Designing a minibinder for a Pseudomonas DUF1833 protein

An arginine rises from a strand of the target, placing a positive charge beside a patch of hydrophobic side chains. The target is a DUF1833 domain-containing protein from Pseudomonas, and the binder is a 69-residue minibinder that meets it with two helices. All structures and outcomes here come from computer predictions of the interface, and none has been measured.

Target sequence: MSTAQKLSVNTVRQSLFSNEFAASIDQRPPVPFRASFSRVSYPLFGDCLTITATLRDAVDNHIKTIRIIFIEDPVDNTPQRAKDVRVFYGDTAESPPSEYSTSEPLTSLNFDSQNLSISGTIDARVDDGLVNPKAHDLMMNFRLVAEPGSRRT

Starting binder: SLTFEERIAELLYFAGRQLGRAFEWFFEQVLENGLSEELEKKFEEYLGRIIEKYRRKFMEVYEEERRRQ

Predicted starting complex, target first:
């Protein structure tokens, strides 16, 4: 069995049985998030593929949430600034709650439109857009398969 | 790329979501800790900052569209 065949079979099995999302926030070590990849209806601009990732701190129940919205279905790319991708970040530990975002994340994506699967990296500097903005650096890596019912008709 | 109308719709959607979360946070604070002058001030200031944020984003989109015409 060739090395390429062995790697191919293993990759397919991993795709079918796991969803993985990890993020580094402000240059800290990456941590895993529970993530989903699905089509979400946005009342004013339609159905968009969306990654929603959450991390619940077991000690204090605060929740960090990352949302990535693909305004148009992704295509494979080399690293580039994407103007059709939106990244949002929030943390319930903040009071009042904060929302950090960007509309020009750096993406490097592989998208399989047949299986509705996506893998790759997104690096984003997100800010709250307020006067004297606060910002965070996100480095995200993922491999996800879309939930049933996410295919466009 | 998004049309002008689509960009405005995007701003309205996200502004509404952020304002909605701000009201939810305020009501939860009142229910948990009671109403105080300090909390009211903090909420008012936060709402004002969100409104200014989206006013600026709207102006950016509008000015870009004006230049394209």
């Amino acid at each position: 069995m060739s090395t390429a065949q062995k790697l191919s079979v293993n990759t397919v099995r991993q795709s079918l049985f796991s969803n993985e999302f990890a993020a580094s926030i402000d240059q800290r070590p990456p941590v895993p998030f529970r993530a989903s990849f699905s089509r979400v209806s946005y009342p004013l601009f339609g159905d968009c593929l969306t990654i929603t990732a959450t991390l619940r701190d077991a000690v204090d129940n605060h929740i960090k949430t990352i949302r990535i919205i693909f305004i148009e279905d992704p295509v494979d790319n080399t690293p580039q600034r994407a103007k059709d991708v939106r990244v949002f970040y929030g943390d319930t530990a903040e009071s009042p709650p904060s929302e950090y975002s960007t509309s020009e994340p750096l993406t490097s994506l592989n998208f399989d439109s047949q299986n509705l699967s996506i893998s790759g990296t997104i690096d984003a500097r997100v800010d709250d857009g307020l006067v004297n903005p606060k910002a965070h650096d996100l480095m995200m890596n993922f491999r996800l398969v879309a939930e049933p019912g996410s295919r466009r008709t | 790329s998004l049309t002008f109308e689509e960009r405005i719709a995007e701003l309205l959607y996200f502004a509404g979501r952020q304002l909605g979360r701000a009201f939810e946070w305020f009501f939860e604070q009142v229910l948990e800790n009671g109403l105080s002058e300090e909390l009211e001030k903090k909420f008012e200031e936060y709402l004002g900052r969100i409104i200014e944020k989206y006013r600026r984003k709207f102006m950016e989109v509008y000015e870009e569209e004006r230049r394209r015409q």

Each mutant is compared with the parent, the best design so far. Mutations are always in the binder, and target residues are identified as such.

1. Say we engineer E45->K into the binder. Gain, loss, or no real change in binding? Prediction: No real change. Position 45, on helix 2, makes no lasting contact with the target as glutamate or as lysine, which probably explains why its charge can be reversed. The parent keeps E45.

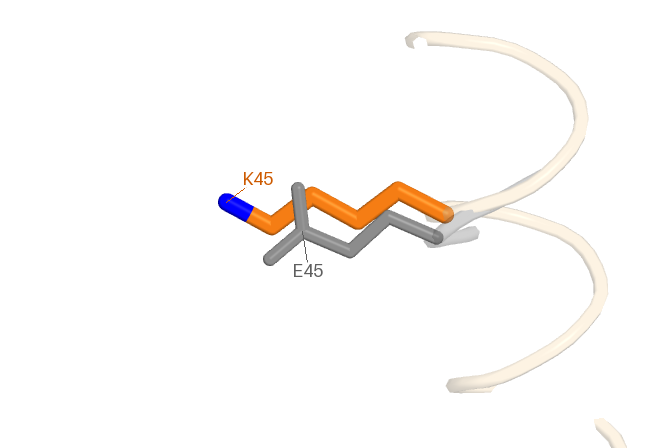
E45->K, with no target residue near enough to draw; close-ups show the old side chain in gray, the new one in orange and target residues in blue. Dashes in these pictures mark polar contacts in a single prediction; the description keeps to bonds found in a majority of the models.

2. Were the binder to carry A9->I + E10->K, how would it fare relative to the parent? Prediction: Likely worse. On the parent's helix 1, A9 rests against target L44, while E10 lies against target F45 and forms a salt bridge with target R86. The mutant cannot be placed reliably on the target. Repulsion between lysine and that arginine is a plausible cause, though neither mutation is tested alone. Both are dropped.

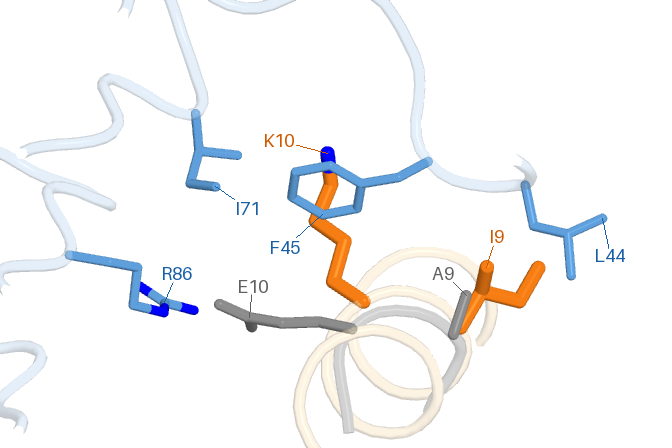
A9->I + E10->K with target L44, F45, I71 and R86.

3. Does the A9->V mutant enhance binding to the target? Prediction: No, binding is essentially unaltered. Valine meets target L44 as alanine does. Elsewhere, binder L2, E10 and F14 lose their packing against target I71, R86 and I69, respectively, with little apparent net cost. The parent stays.

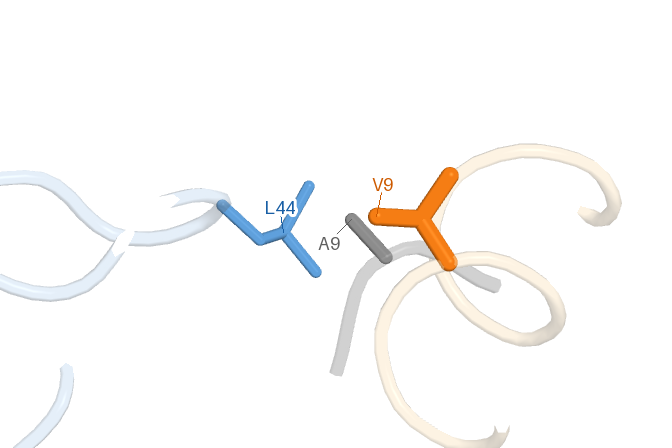
A9->V with target L44.

4. What does A9->V + Q18->M do to the interaction? Prediction: It loosens it greatly. In the parent, A9 touches target L44 and Q18, also on helix 1, grazes target E99. The mutant has no dependable bound arrangement. Since A9->V alone is tolerated, suspicion falls on the methionine, alone or combined with valine. A polar amide may suit the neighboring carboxylate better. Neither mutation is kept.

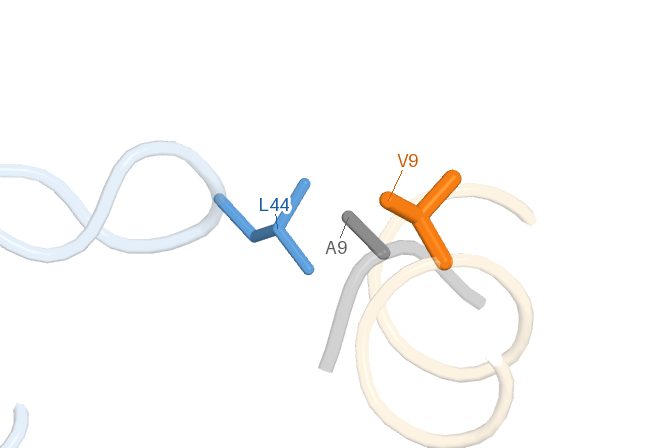
The A9->V mutation of this pair, with target L44.

5. Suppose we introduce Y46->H. Is binding gained, lost or unchanged? Prediction: A gain. On helix 2, Y46 lies against target P96 and P97 and hydrogen-bonds to the latter's backbone. Histidine keeps that bond and the packing with target P96, but gives up packing with target P97. Binder L2 and E10 also lose packing against target I71 and R86, respectively. The smaller ring may fit this loop more easily, but the contacts do not explain the gain. H46 is carried forward.

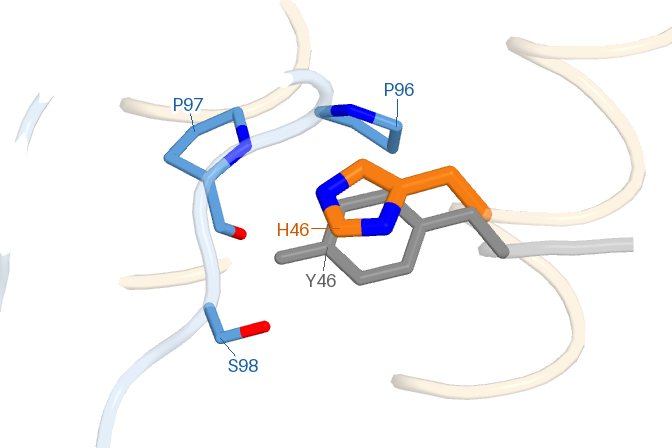
Y46->H with target P96, P97 and S98.

6. How would a binder carrying R17->Y + H46->Y compare with the parent? Prediction: Likely far worse. The parent's R17, on helix 1, sits near the like charge of target R67, and H46 holds the target's proline loop. No trustworthy placement emerges for the mutant. Because restoring Y46 leaves the starting design plus R17->Y, the new tyrosine at 17 is the probable trouble, perhaps because its rigid ring fits poorly. The parent is retained.

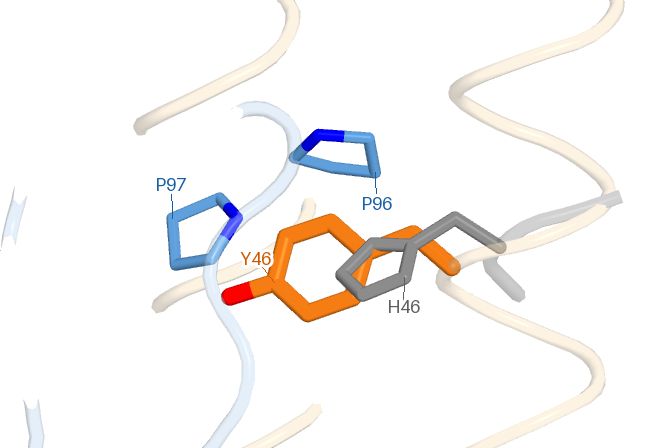
H46->Y with target P96 and P97.

7. Does F23->Y + R49->Q improve binding? Prediction: Yes, it enhances binding. Position 23, on helix 1, has no persistent target contact with either ring. On helix 2, glutamine at 49 leans on target L130 just as arginine does. Removing a positive charge near binder K53 may help, but the contacts show no clear cause, and neither mutation can take the credit alone. Both join the parent.

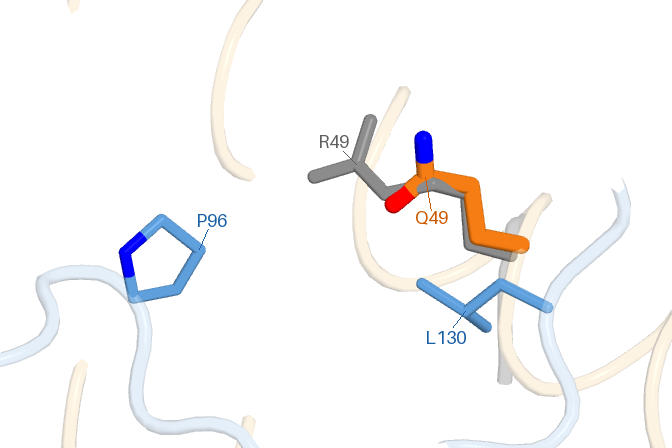
R49->Q with target P96 and L130.

8. What happens to the interaction with E52->D + F58->I? Prediction: It tightens. Both positions are on helix 2. Residue 52 only brushes target V131 before and after it is shortened, and residue 58 has no stable target contact in either form. The contacts leave this improvement unexplained. The pair is carried forward.

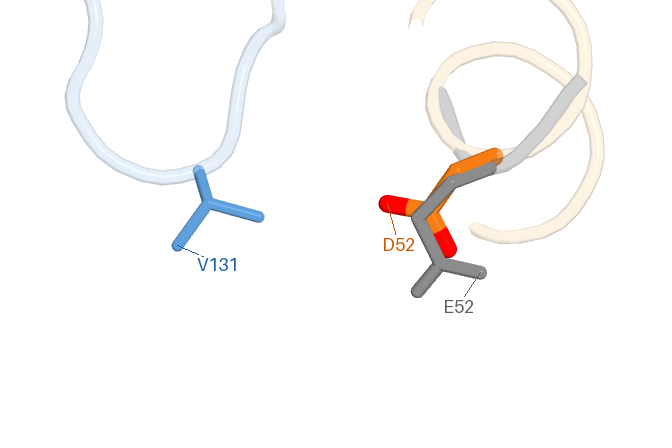
E52->D with target V131.

9. Say we build in E6->V + W25->F. Gain, loss, or no real change? Prediction: A large loss. On helix 1, residue 6 skims target L44 either way. W25, further along, covers target P96 and P97 and hydrogen-bonds to target S95. Phenylalanine still touches these residues, but it lacks the indole NH and the bond disappears. That is a reasonable explanation, although the valine may contribute. Both mutations are discarded.

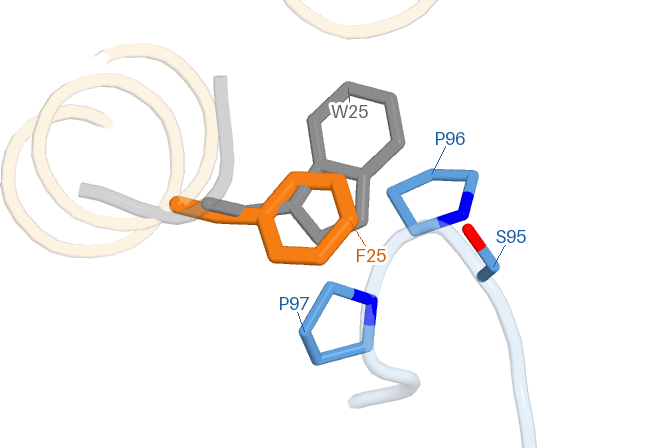
W25->F with target S95, P96 and P97.

10. Were the binder to carry A9->W + R17->E, how would it fare against the target? Prediction: Likely better than the parent. Tryptophan keeps alanine's contact with target L44 and offers a broader nonpolar surface. E17 turns a like-charge encounter with target R67 into a salt bridge, although binder R21 now lies near that arginine. Either mutation could account for the gain, and both enter the parent.

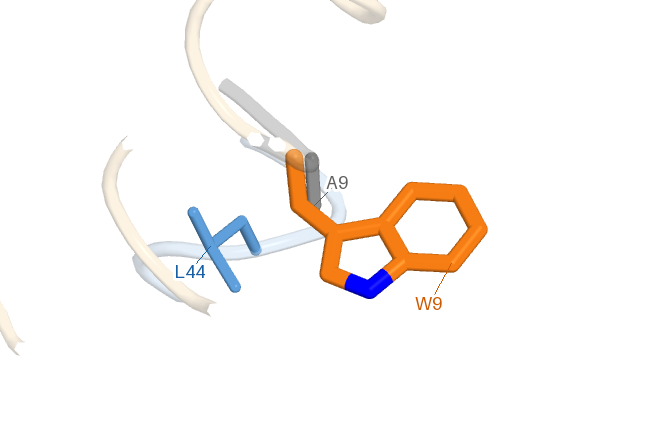
A9->W with target L44.

11. Does the F14->M + W25->D mutant enhance binding? Prediction: No, it reduces binding sharply. In the parent, F14 on helix 1 sits against target I69 and F88, and W25 engages target S95, P96 and P97. With both rings gone, the binder finds no convincing position. Lost nonpolar surface is a likely reason, and aspartate seems a poor partner for prolines, but the effects cannot be separated. The parent stands.

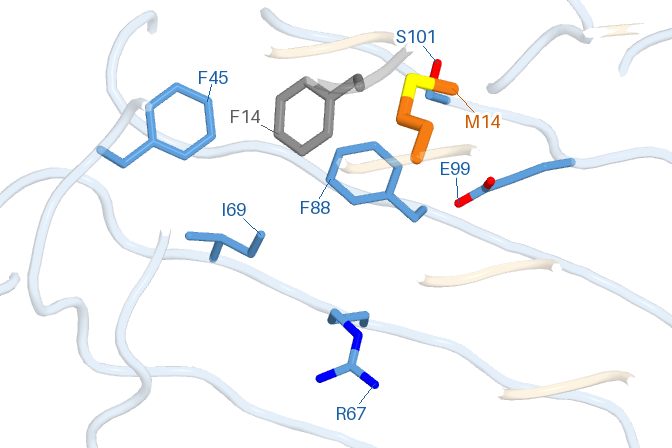
F14->M with target F45, R67, I69, F88, E99 and S101.

12. What does E10->L + F14->M do to the interaction? Prediction: It loosens it severely. L10 still reaches target F45 but loses the packing and salt bridge with target R86. M14 leaves target I69 and scarcely meets target F88. Binder Y13 also parts from target Y42, E17 loses its bridge to target R67, and H46 its bond to target P97, while K53 gains contact with target L130. Such scattered changes suggest that the pair shifts the whole binder. Neither mutation is kept.

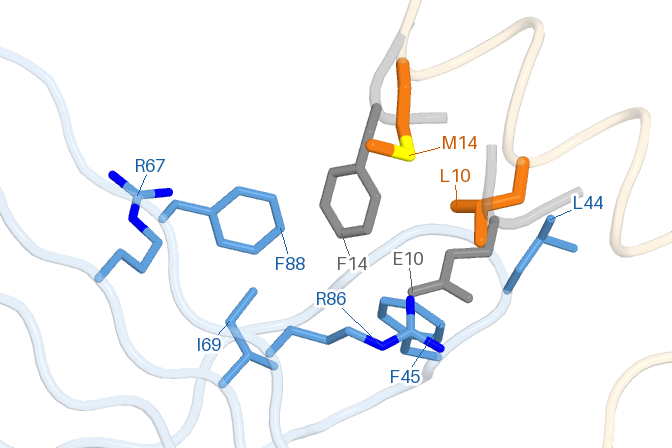
E10->L + F14->M with target L44, F45, R67, I69, R86 and F88.

13. Suppose we make E6->Q. Does binding rise, fall or hold? Prediction: It holds, with no real change. In the current parent E6 rests on target L44, and glutamine does the same. The side chains are similar in shape, so this contact appears not to need the charge. E6 remains.

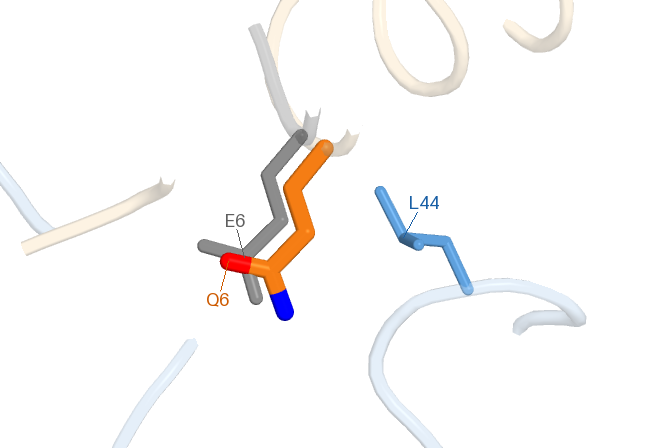
E6->Q with target L44.

14. How would Y13->V + R56->L fare relative to the parent? Prediction: Likely much worse. Y13 on helix 1 nestles against target Y42 and P43, and R56 on helix 2 hydrogen-bonds to the backbone of target G129. Neither replacement keeps hold of the target, presumably for lack of reach. Binder E10 and F14 also lose packing with target R86 and I69, respectively, and E17's bridge to target R67 breaks. Either mutation could drive the loss, and both are dropped.

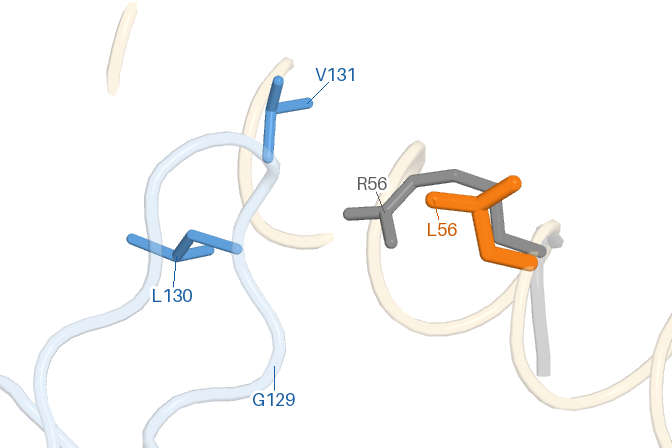
R56->L with target G129, L130 and V131.

15. Does Q18->A strengthen binding? Prediction: No, it reduces binding. Q18 now lies against target E99, which alanine hardly reaches. Binder K53 gains a hydrogen bond to the backbone of that glutamate, evidently without making up the difference. Together with mutant 4, this suggests that both length and polarity matter at position 18. Q18 stays.

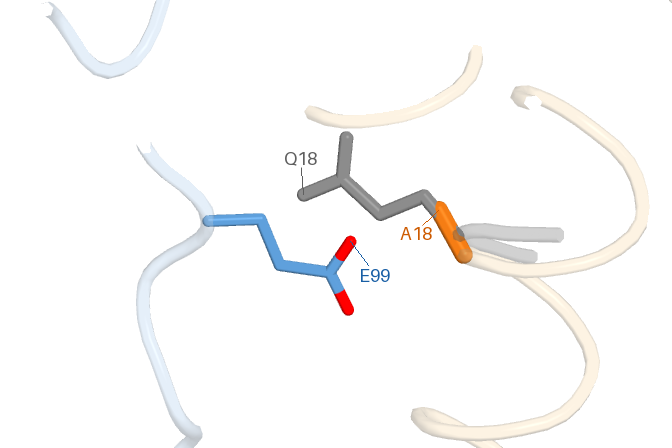
Q18->A with target E99.

16. What does F14->Y + E17->L do to the interaction? Prediction: Nothing notable; the interaction holds. Y14 retains contact with target F88 but not target I69, and L17 gives up the salt bridge to target R67 without finding another partner. Binder E10 and Y13 lose packing with target R86 and Y42, respectively, but binder R21 is no longer close to target R67. Relief of that repulsion may offset the losses, and the bridge seems dispensable in this setting. The parent is unchanged.

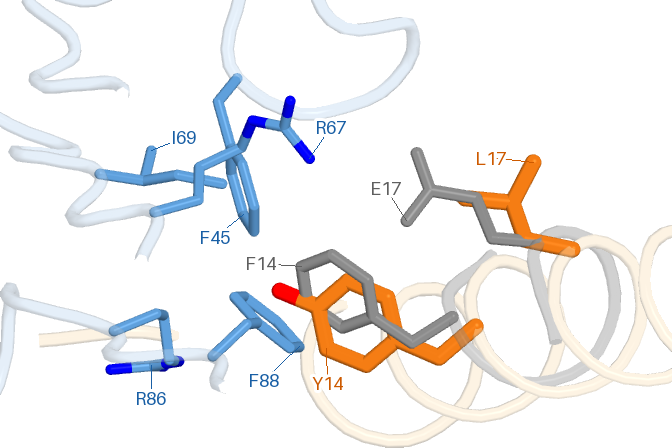
F14->Y + E17->L with target F45, R67, I69, R86 and F88.

The best design overall is mutant 10, which carries A9->W + R17->E + F23->Y + Y46->H + R49->Q + E52->D + F58->I. It is predicted to bind far better than the starting design, and its interface is modelled with confidence.

Final binder: SLTFEERIWELLYFAGEQLGRAYEWFFEQVLENGLSEELEKKFEEHLGQIIDKYRRKIMEVYEEERRRQ

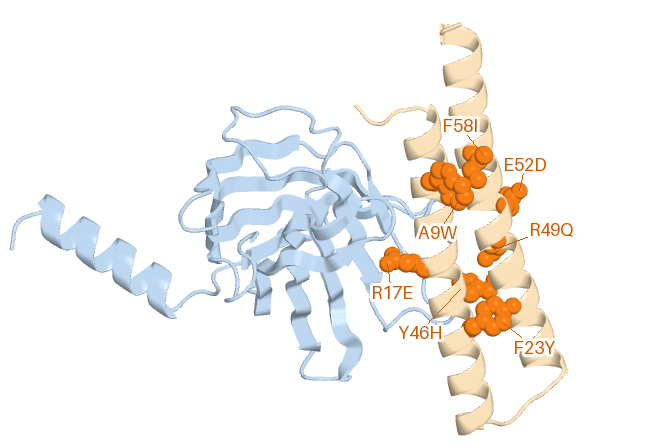
The final complex, with the target in pale blue, the binder in pale orange and side chains that differ from the start as orange spheres.

What does this target want from a binder? Along helix 1, the predictions favor aromatic side chains on nonpolar patches: W9 on target L44, Y13 on target Y42 and P43, and F14 on target I69 and F88. Polar partners surround them, with E10 bridging to target R86, and Q18 and R21 meeting target E99. Opposite target R67, the favored designs have glutamate at 17, or leucine when paired with Y14.

At the target's S95 to P97 loop, the predictions favor rings that can also form hydrogen bonds: tryptophan at 25, and histidine over tyrosine at 46. At the target's D128 to V131 loop, the best design uses Q49 for packing and the long side chains of K53 and R56 to reach the backbone.

The predictions argue against tyrosine at 17 and alanine or methionine at 18. On the less certain evidence of paired mutations, they also discourage removing the acid at 10, the rings at 13 and 14, the tryptophan at 25 or the arginine at 56.